# Side-chain swaps in a minibinder against peptidoglycan-N-acetylglucosamine deacetylase

The target was a bacterial peptidoglycan-N-acetylglucosamine deacetylase: MKLYTAKTPKFVTWLFPALIWEFSVEKKQLFLTFDDGPIPEVTPWVLEQLSQYNAKATFFCIGDNIQKHPKIFEQLVNEGHTIGNHTQQHVNGWKVSKVQYISNTIQAEETIQKHLKKSTEVNPKLFRPPYGKLTPQLCKRLQKLDYKIIMWDVLSGDFDTDLSPEKCLSNVLENTETGSIVVFHDSLKAFEKLKYTLPKVLQHFHEQGYTFERITI

The starting binder had this sequence: SEDDDKADALIEAIYMMRQLIKIARKYIANGATPQEKRDMLVYAQAFLEEAQSKKAATDNAPTPPTAHLIEKAQEALDVAEELYDLAEELLAQ

Modelled complex:
Amino acid sequence: MKLYTAKTPKFVTWLFPALIWEFSVEKKQLFLTFDDGPIPEVTPWVLEQLSQYNAKATFFCIGDNIQKHPKIFEQLVNEGHTIGNHTQQHVNGWKVSKVQYISNTIQAEETIQKHLKKSTEVNPKLFRPPYGKLTPQLCKRLQKLDYKIIMWDVLSGDFDTDLSPEKCLSNVLENTETGSIVVFHDSLKAFEKLKYTLPKVLQHFHEQGYTFERITI
Amino acid sequence: SEDDDKADALIEAIYMMRQLIKIARKYIANGATPQEKRDMLVYAQAFLEEAQSKKAATDNAPTPPTAHLIEKAQEALDVAEELYDLAEELLAQ
């Protein structure tokens, strides 16, 4: 059985106050985020769903996927979404040396900048650790590189092959509040649950008066 | 060295688990919601499984690990077991 919580517990956010778990906003705003892309079929499908609601989101991209699929990455940028860094090769911060982790992050940043077209909009320097796994020392090193480290308030569980699509949906609908950062995955593993869940999430919160915002800090 | 890098990772995990132990003790003393109790057990179990895996890898290493790594792998397991016991005690309230 996989061990994670759908809603981030307060005791976790207390322990790591320098990380960003949610936003304190007064308007009904949600911050949808997608990890592990870009990849064919899945990422373009997500973009189509978002466009139907004039929604913007934040995509934490794997550097290798950007290199393999630069036209899909260009579509992400051209459609006005925020790009974040998810390491070059999706490395686990609990399994590699600090030097290897930072080198991998820098490589992903170089990949992002190489493929990011200059625009009138500033793309903030955002990072999310793969697997949500970070150590205090890695956190300090990333912050010295001027990263804002984006965690989450709500984890959909779309990556979990043992989770029903209905439970994936309820994880989001039951736990999401104004200012929530919500995690989905634009990955092949998550695609079946994402196809069920994402349209319903967009419809539900749109009908409740929410807007869907990209992270700009 | 590779063993020093592994020991450093264990030291950081021990620090995080000790912070969770402090919170679990406050929950036991002051009360916690059912959701807080369940969430603490989820985190405690995740750390215990990781500590058990690291201890096993250290014990079964093809070349003898340094004494420092052996010590930290055992300490991490001991701390993870303490956290897990507290999380179970909390849930039983």

Nothing was measured at the bench; every structure and every change in binding was a model's prediction.

1. For the L20R+E49H mutant, predicted binding deteriorated sharply, and the starting design remained the running best. Binder L20, on helix 1, had rested against target F11 and L15, and E49, on helix 2, against target L3. The mutant could not be placed reliably on the target, so its contacts were unknown. A charged arginine in a nonpolar patch was a plausible cause, but neither swap was tested alone.

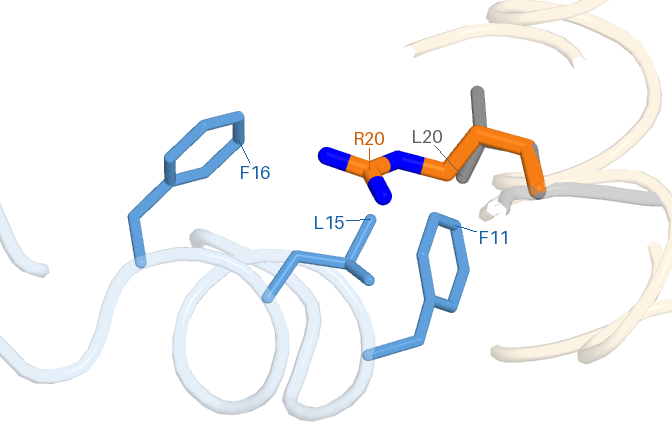
L20R is laid onto the earlier design's pose, with the old side chain gray, the new one orange, and target F11, L15 and F16 blue. The close-ups each come from a single predicted structure, whose polar contacts are dashed; the discussion ignores those that don't recur across predictions.

2. For A46I, the predicted result was a gain in binding, and this mutant became the running best. Like alanine, the isoleucine on helix 2 touched target L3, while binder L41, V42 and Q45 picked up contacts with target M1. The larger nonpolar side chain probably seated the helix better against the start of the target chain.

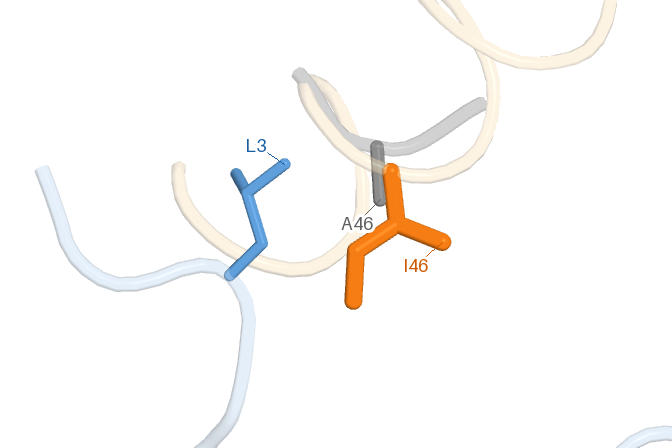
A46I is shown beside target L3.

3. Under E12M, modelled binding was worse, and the swap was dropped. The glutamate on helix 1 had formed a salt bridge with target K98 and hydrogen bonds to T135 and the backbone of Q137. Methionine kept only a contact with P136, and binder D5 and F47 parted from target S97 and W94, respectively. This largely polar site seemed ill suited to a nonpolar side chain.

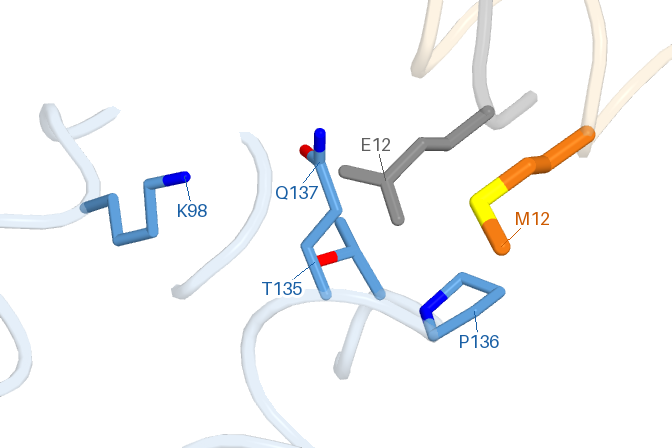
E12M is shown with target K98, T135, P136 and Q137.

4. In the presence of M40I, predicted binding was greatly diminished, so methionine stayed. Both side chains reached target F11 from helix 2, but binder L41 and V42 lost target M1, and F47 lost target W94. Isoleucine branches close to the backbone and may have shifted the helix, although the contact at position 40 did not itself explain so large a loss.

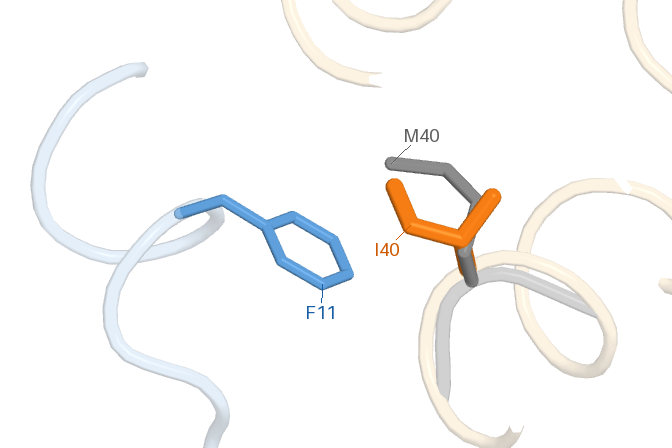
M40I is shown next to target F11.

5. With D8S in place, the binder was predicted to roughly match the running best, and the swap was not kept. Aspartate and serine alike only grazed target K98 from helix 1, so removing the charge apparently cost little in this design.

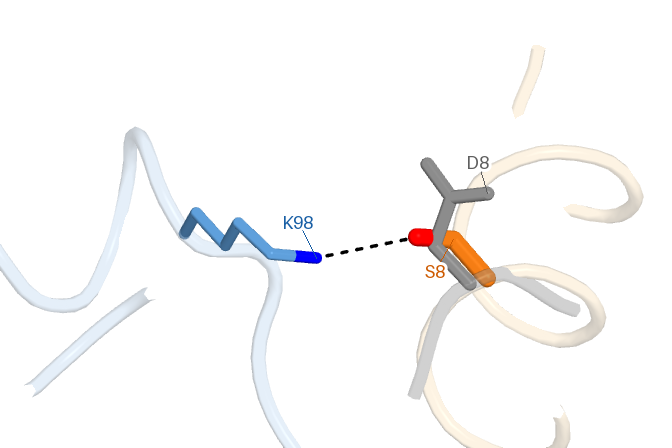
D8S is shown near target K98.

6. Provided A9I was present, the binder's hold was expected to tighten, and the swap joined A46I in the running best. Alanine on helix 1 had made no lasting contact with the target, whereas isoleucine reached target W94. Covering part of that broad aromatic ring with a nonpolar side chain was the likely source of the gain.

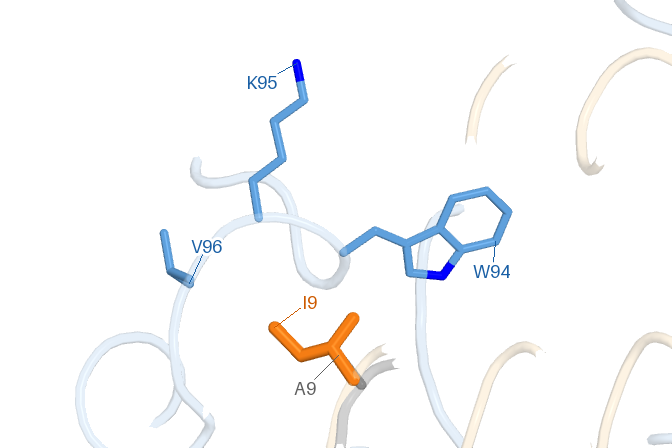
A9I is shown with target W94, K95 and V96.

7. For the D39S+I46L mutant, computed binding deteriorated greatly, and both swaps were discarded. On helix 2, D39 had lain against target T5, P9 and F11, and serine lost T5. Binder I46 by now lay against both target L3 and W94, which leucine merely brushed. Either the shorter serine or leucine's different branching could have loosened the fit, and their shares could not be separated.

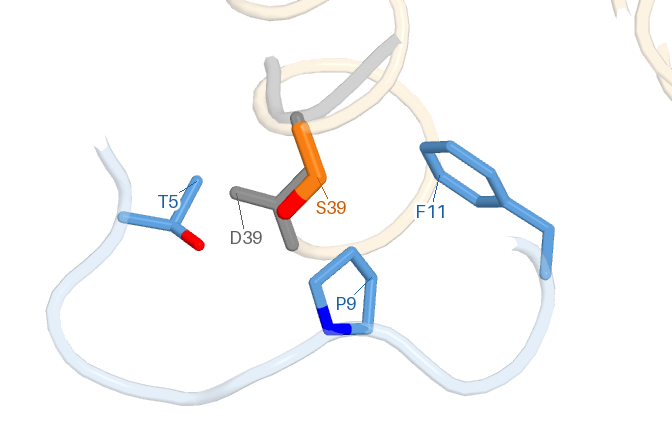
D39S is shown with target T5, P9 and F11.

8. For V42N+E49K, the predicted result was a loss relative to the running best, which stood. Binder V42 had touched target M1, L3, Y4 and T5; asparagine kept only T5 and added a hydrogen bond to the backbone of K2. Binder K49 settled against target L3, but D39 lost target T5 and Q45 lost L3. The hydrogen bond may not have repaid the lost packing, though the lysine could also have contributed.

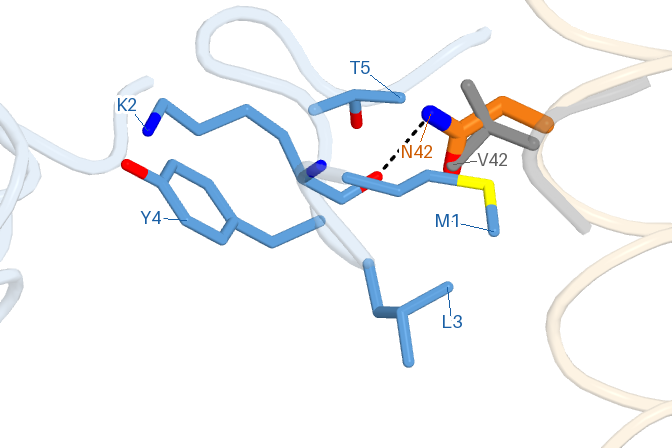
V42N is shown along target M1, K2, L3, Y4 and T5.

9. Under A13L+E49N, modelled binding was better, and both swaps entered the running best. Leucine on helix 1 reached target W94, where alanine had had no stable partner, and binder I23 gained target W14. Position 49 only skimmed target L3 before and after. Further burial of W94 was the likelier explanation, but no mutant isolated it.

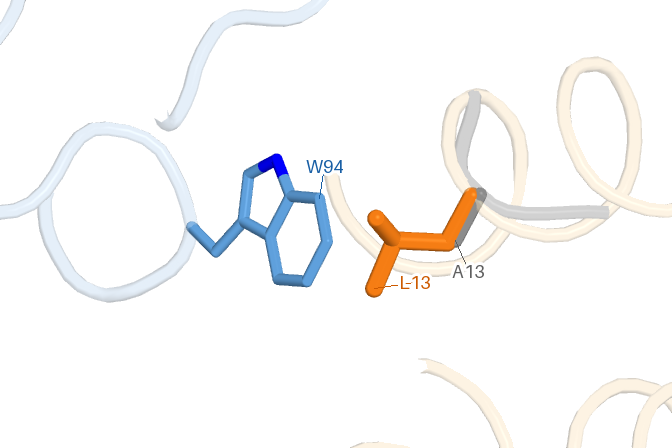
A13L is shown beside target W94.

10. In the presence of E12D, predicted binding appeared unaffected, and glutamate was retained. In the running best, the salt bridge to target K98 now came from binder D8 rather than E12. The new aspartate took over that bridge and kept the hydrogen bond to target T135, but lost P136 and the bond to the Q137 backbone. The polar contacts seemed able to rearrange at little cost.

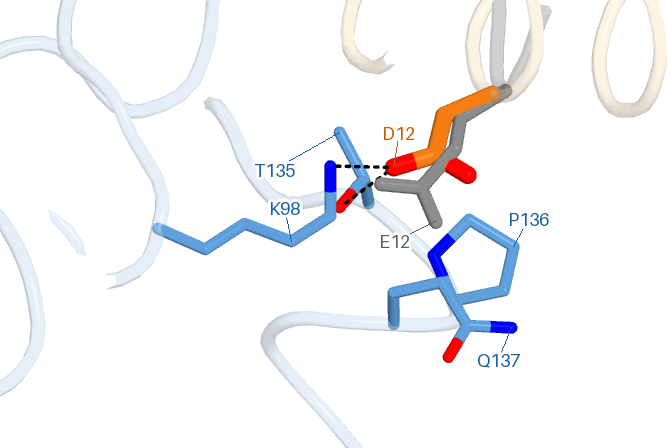
E12D is shown among target K98, T135, P136 and Q137.

11. With Y43A in place, the binder was computed to be about level with the running best, which was unchanged. Tyrosine on helix 2 had covered target T5, P9, F11 and V12, while alanine touched only F11. The contacts did not explain why so large a side chain was dispensable.

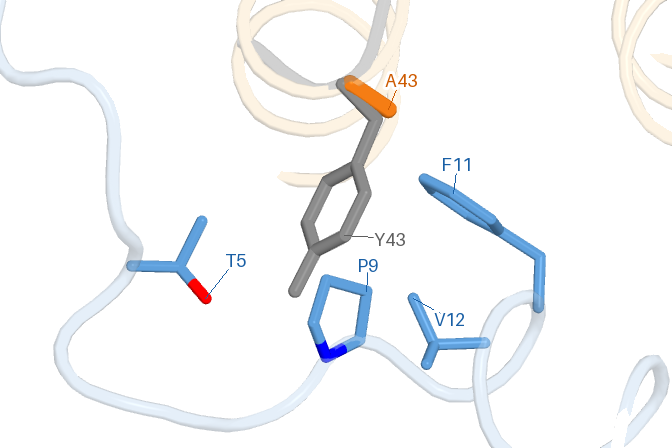
Y43A is shown with target T5, P9, F11 and V12.

12. Given D8E+N49D, the binder's grip was expected to hold steady, and neither swap was adopted. Glutamate preserved the salt bridge to target K98, and position 49 stayed at the fringe of target L3, consistent with two modest changes in shape. Binder E12 lost its hydrogen bond to target T135, and L41 and V42 lost target M1, with no evident net penalty.

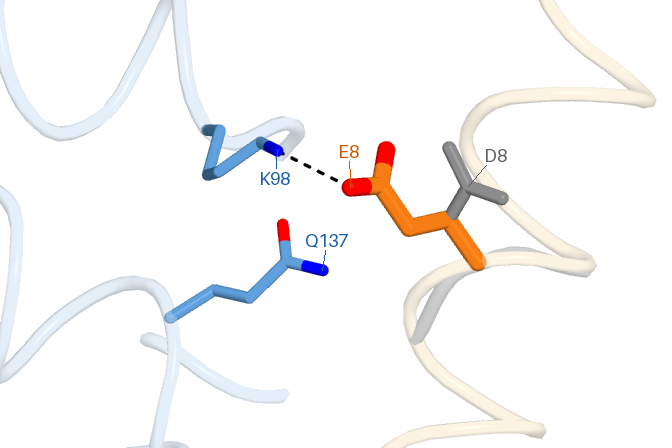
D8E is shown near target K98 and Q137.

13. For the E12S mutant, binding was predicted to persist essentially unchanged, and E12 again stayed. Serine touched only target T135, without the former hydrogen bonds, while binder M16 gained target W94 and T135, perhaps in compensation. Position 12 thus seemed to need polarity more than charge, although methionine had been tried in an earlier design.

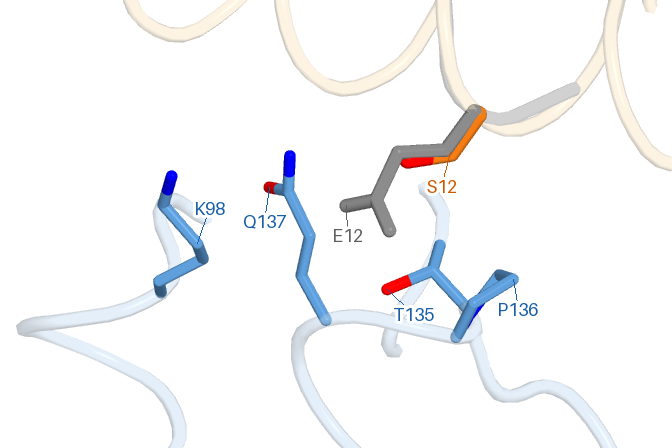
E12S is shown with target K98, T135, P136 and Q137.

14. For Y15V, the computed result was parity with the running best, so tyrosine remained. Its ring had leaned from helix 1 onto target P136, whereas valine made no consistent target contact. Aromatic rings often pair well with proline, but this pairing apparently added little.

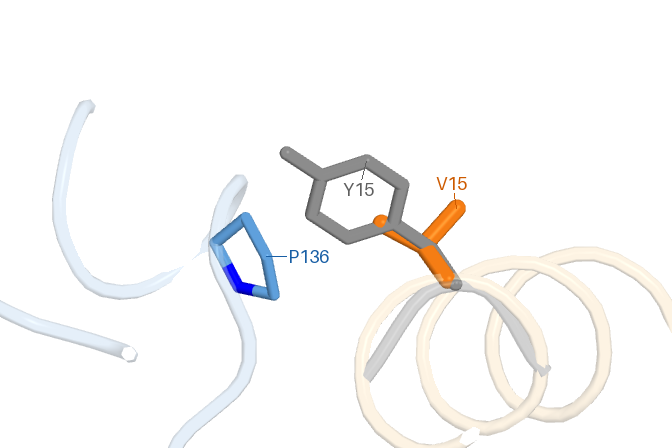
Y15V is shown next to target P136.

15. Under Q45L, modelled binding was about the same, and the swap was set aside. Glutamine on helix 2 had touched target M1 and L3, and leucine kept only L3. A better chemical match to L3 may have offset the lost contact, or the position may simply have mattered little.

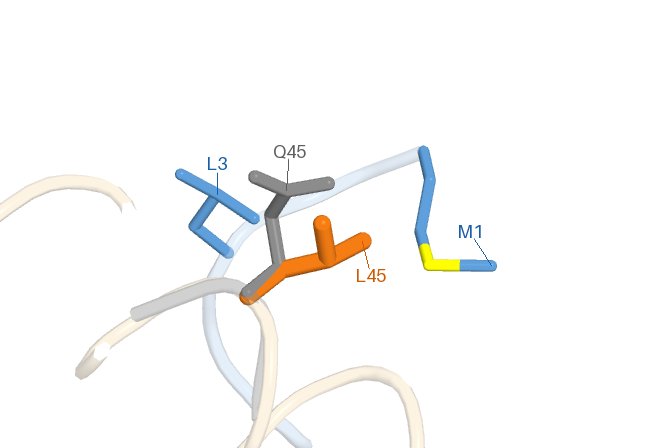
Q45L is shown with target M1 and L3.

16. In the presence of I46Y, predicted binding appeared unaffected, and isoleucine stayed. Tyrosine kept target W94 but gave up L3, while binder E50 gained a salt bridge with target K133. The site evidently had room for an aromatic ring, and the new bridge may have balanced the lost packing.

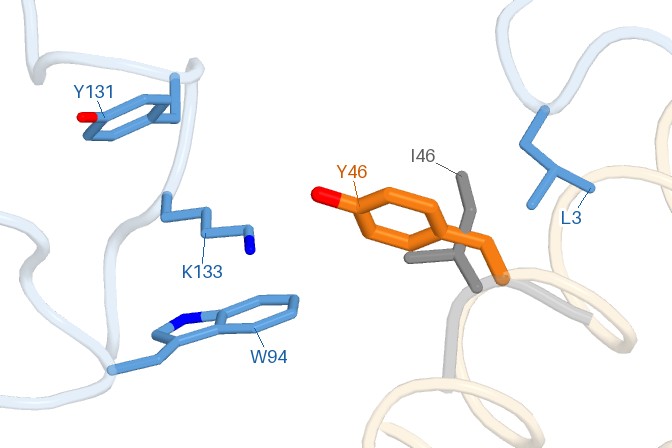
I46Y is shown among target L3, W94, Y131 and K133.

17. With I23V+F47Y in place, the binder was predicted to match the running best, and neither swap was carried forward. On helix 1, valine kept target F11 and exchanged W14 for L15. On helix 2, tyrosine met target W94 as phenylalanine had. Both swaps largely conserved side-chain character, which probably explained the even result.

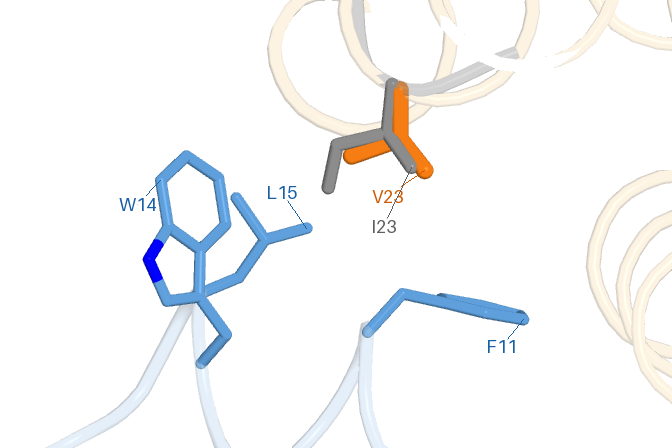
I23V is shown with target F11, W14 and L15.

The best design overall was mutant 9, which carried A9I+A13L+A46I+E49N. It was predicted to bind far better than the start, with a confidently modelled interface.

Its sequence was: SEDDDKADILIELIYMMRQLIKIARKYIANGATPQEKRDMLVYAQIFLNEAQSKKAATDNAPTPPTAHLIEKAQEALDVAEELYDLAEELLAQ

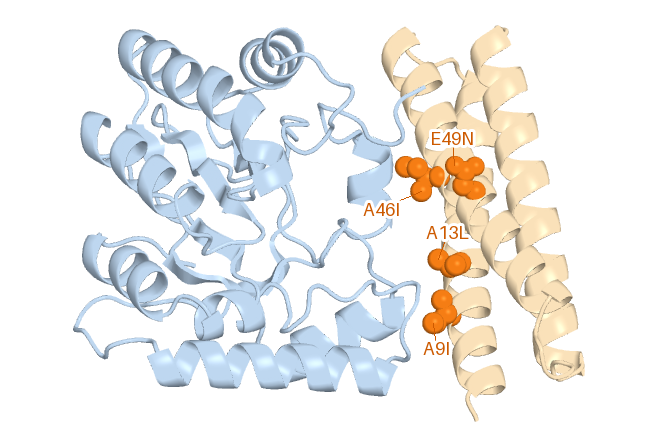
The whole final complex is shown with the target pale blue, the binder pale orange, and the side chains that differ from the start as orange spheres.

Taken together, the predictions favored nonpolar side chains around target W94 and L3. Isoleucine at binder positions 9 and 46 each helped as a single swap, and tyrosine was an equal alternative at 46. Leucine at 13 also reached W94, though its gain came together with E49N. At a second nonpolar patch, around target F11 and L15, the predictions favored keeping binder M40 and probably L20. Binder D39 and V42, which lay along the target's N-terminal loop, were also best left alone, on the weaker evidence of paired swaps.

Near target K98, T135 and Q137, the predictions favored a polar residue at binder position 12, with glutamate, aspartate and serine about equal. Binder positions 8, 15, 23, 43, 45 and 47 tolerated the replacements tried. The swaps to avoid were M40I and E12M, along with the pairs L20R+E49H, D39S+I46L and V42N+E49K, which put charge or polarity against nonpolar target residues or thinned the packing on them.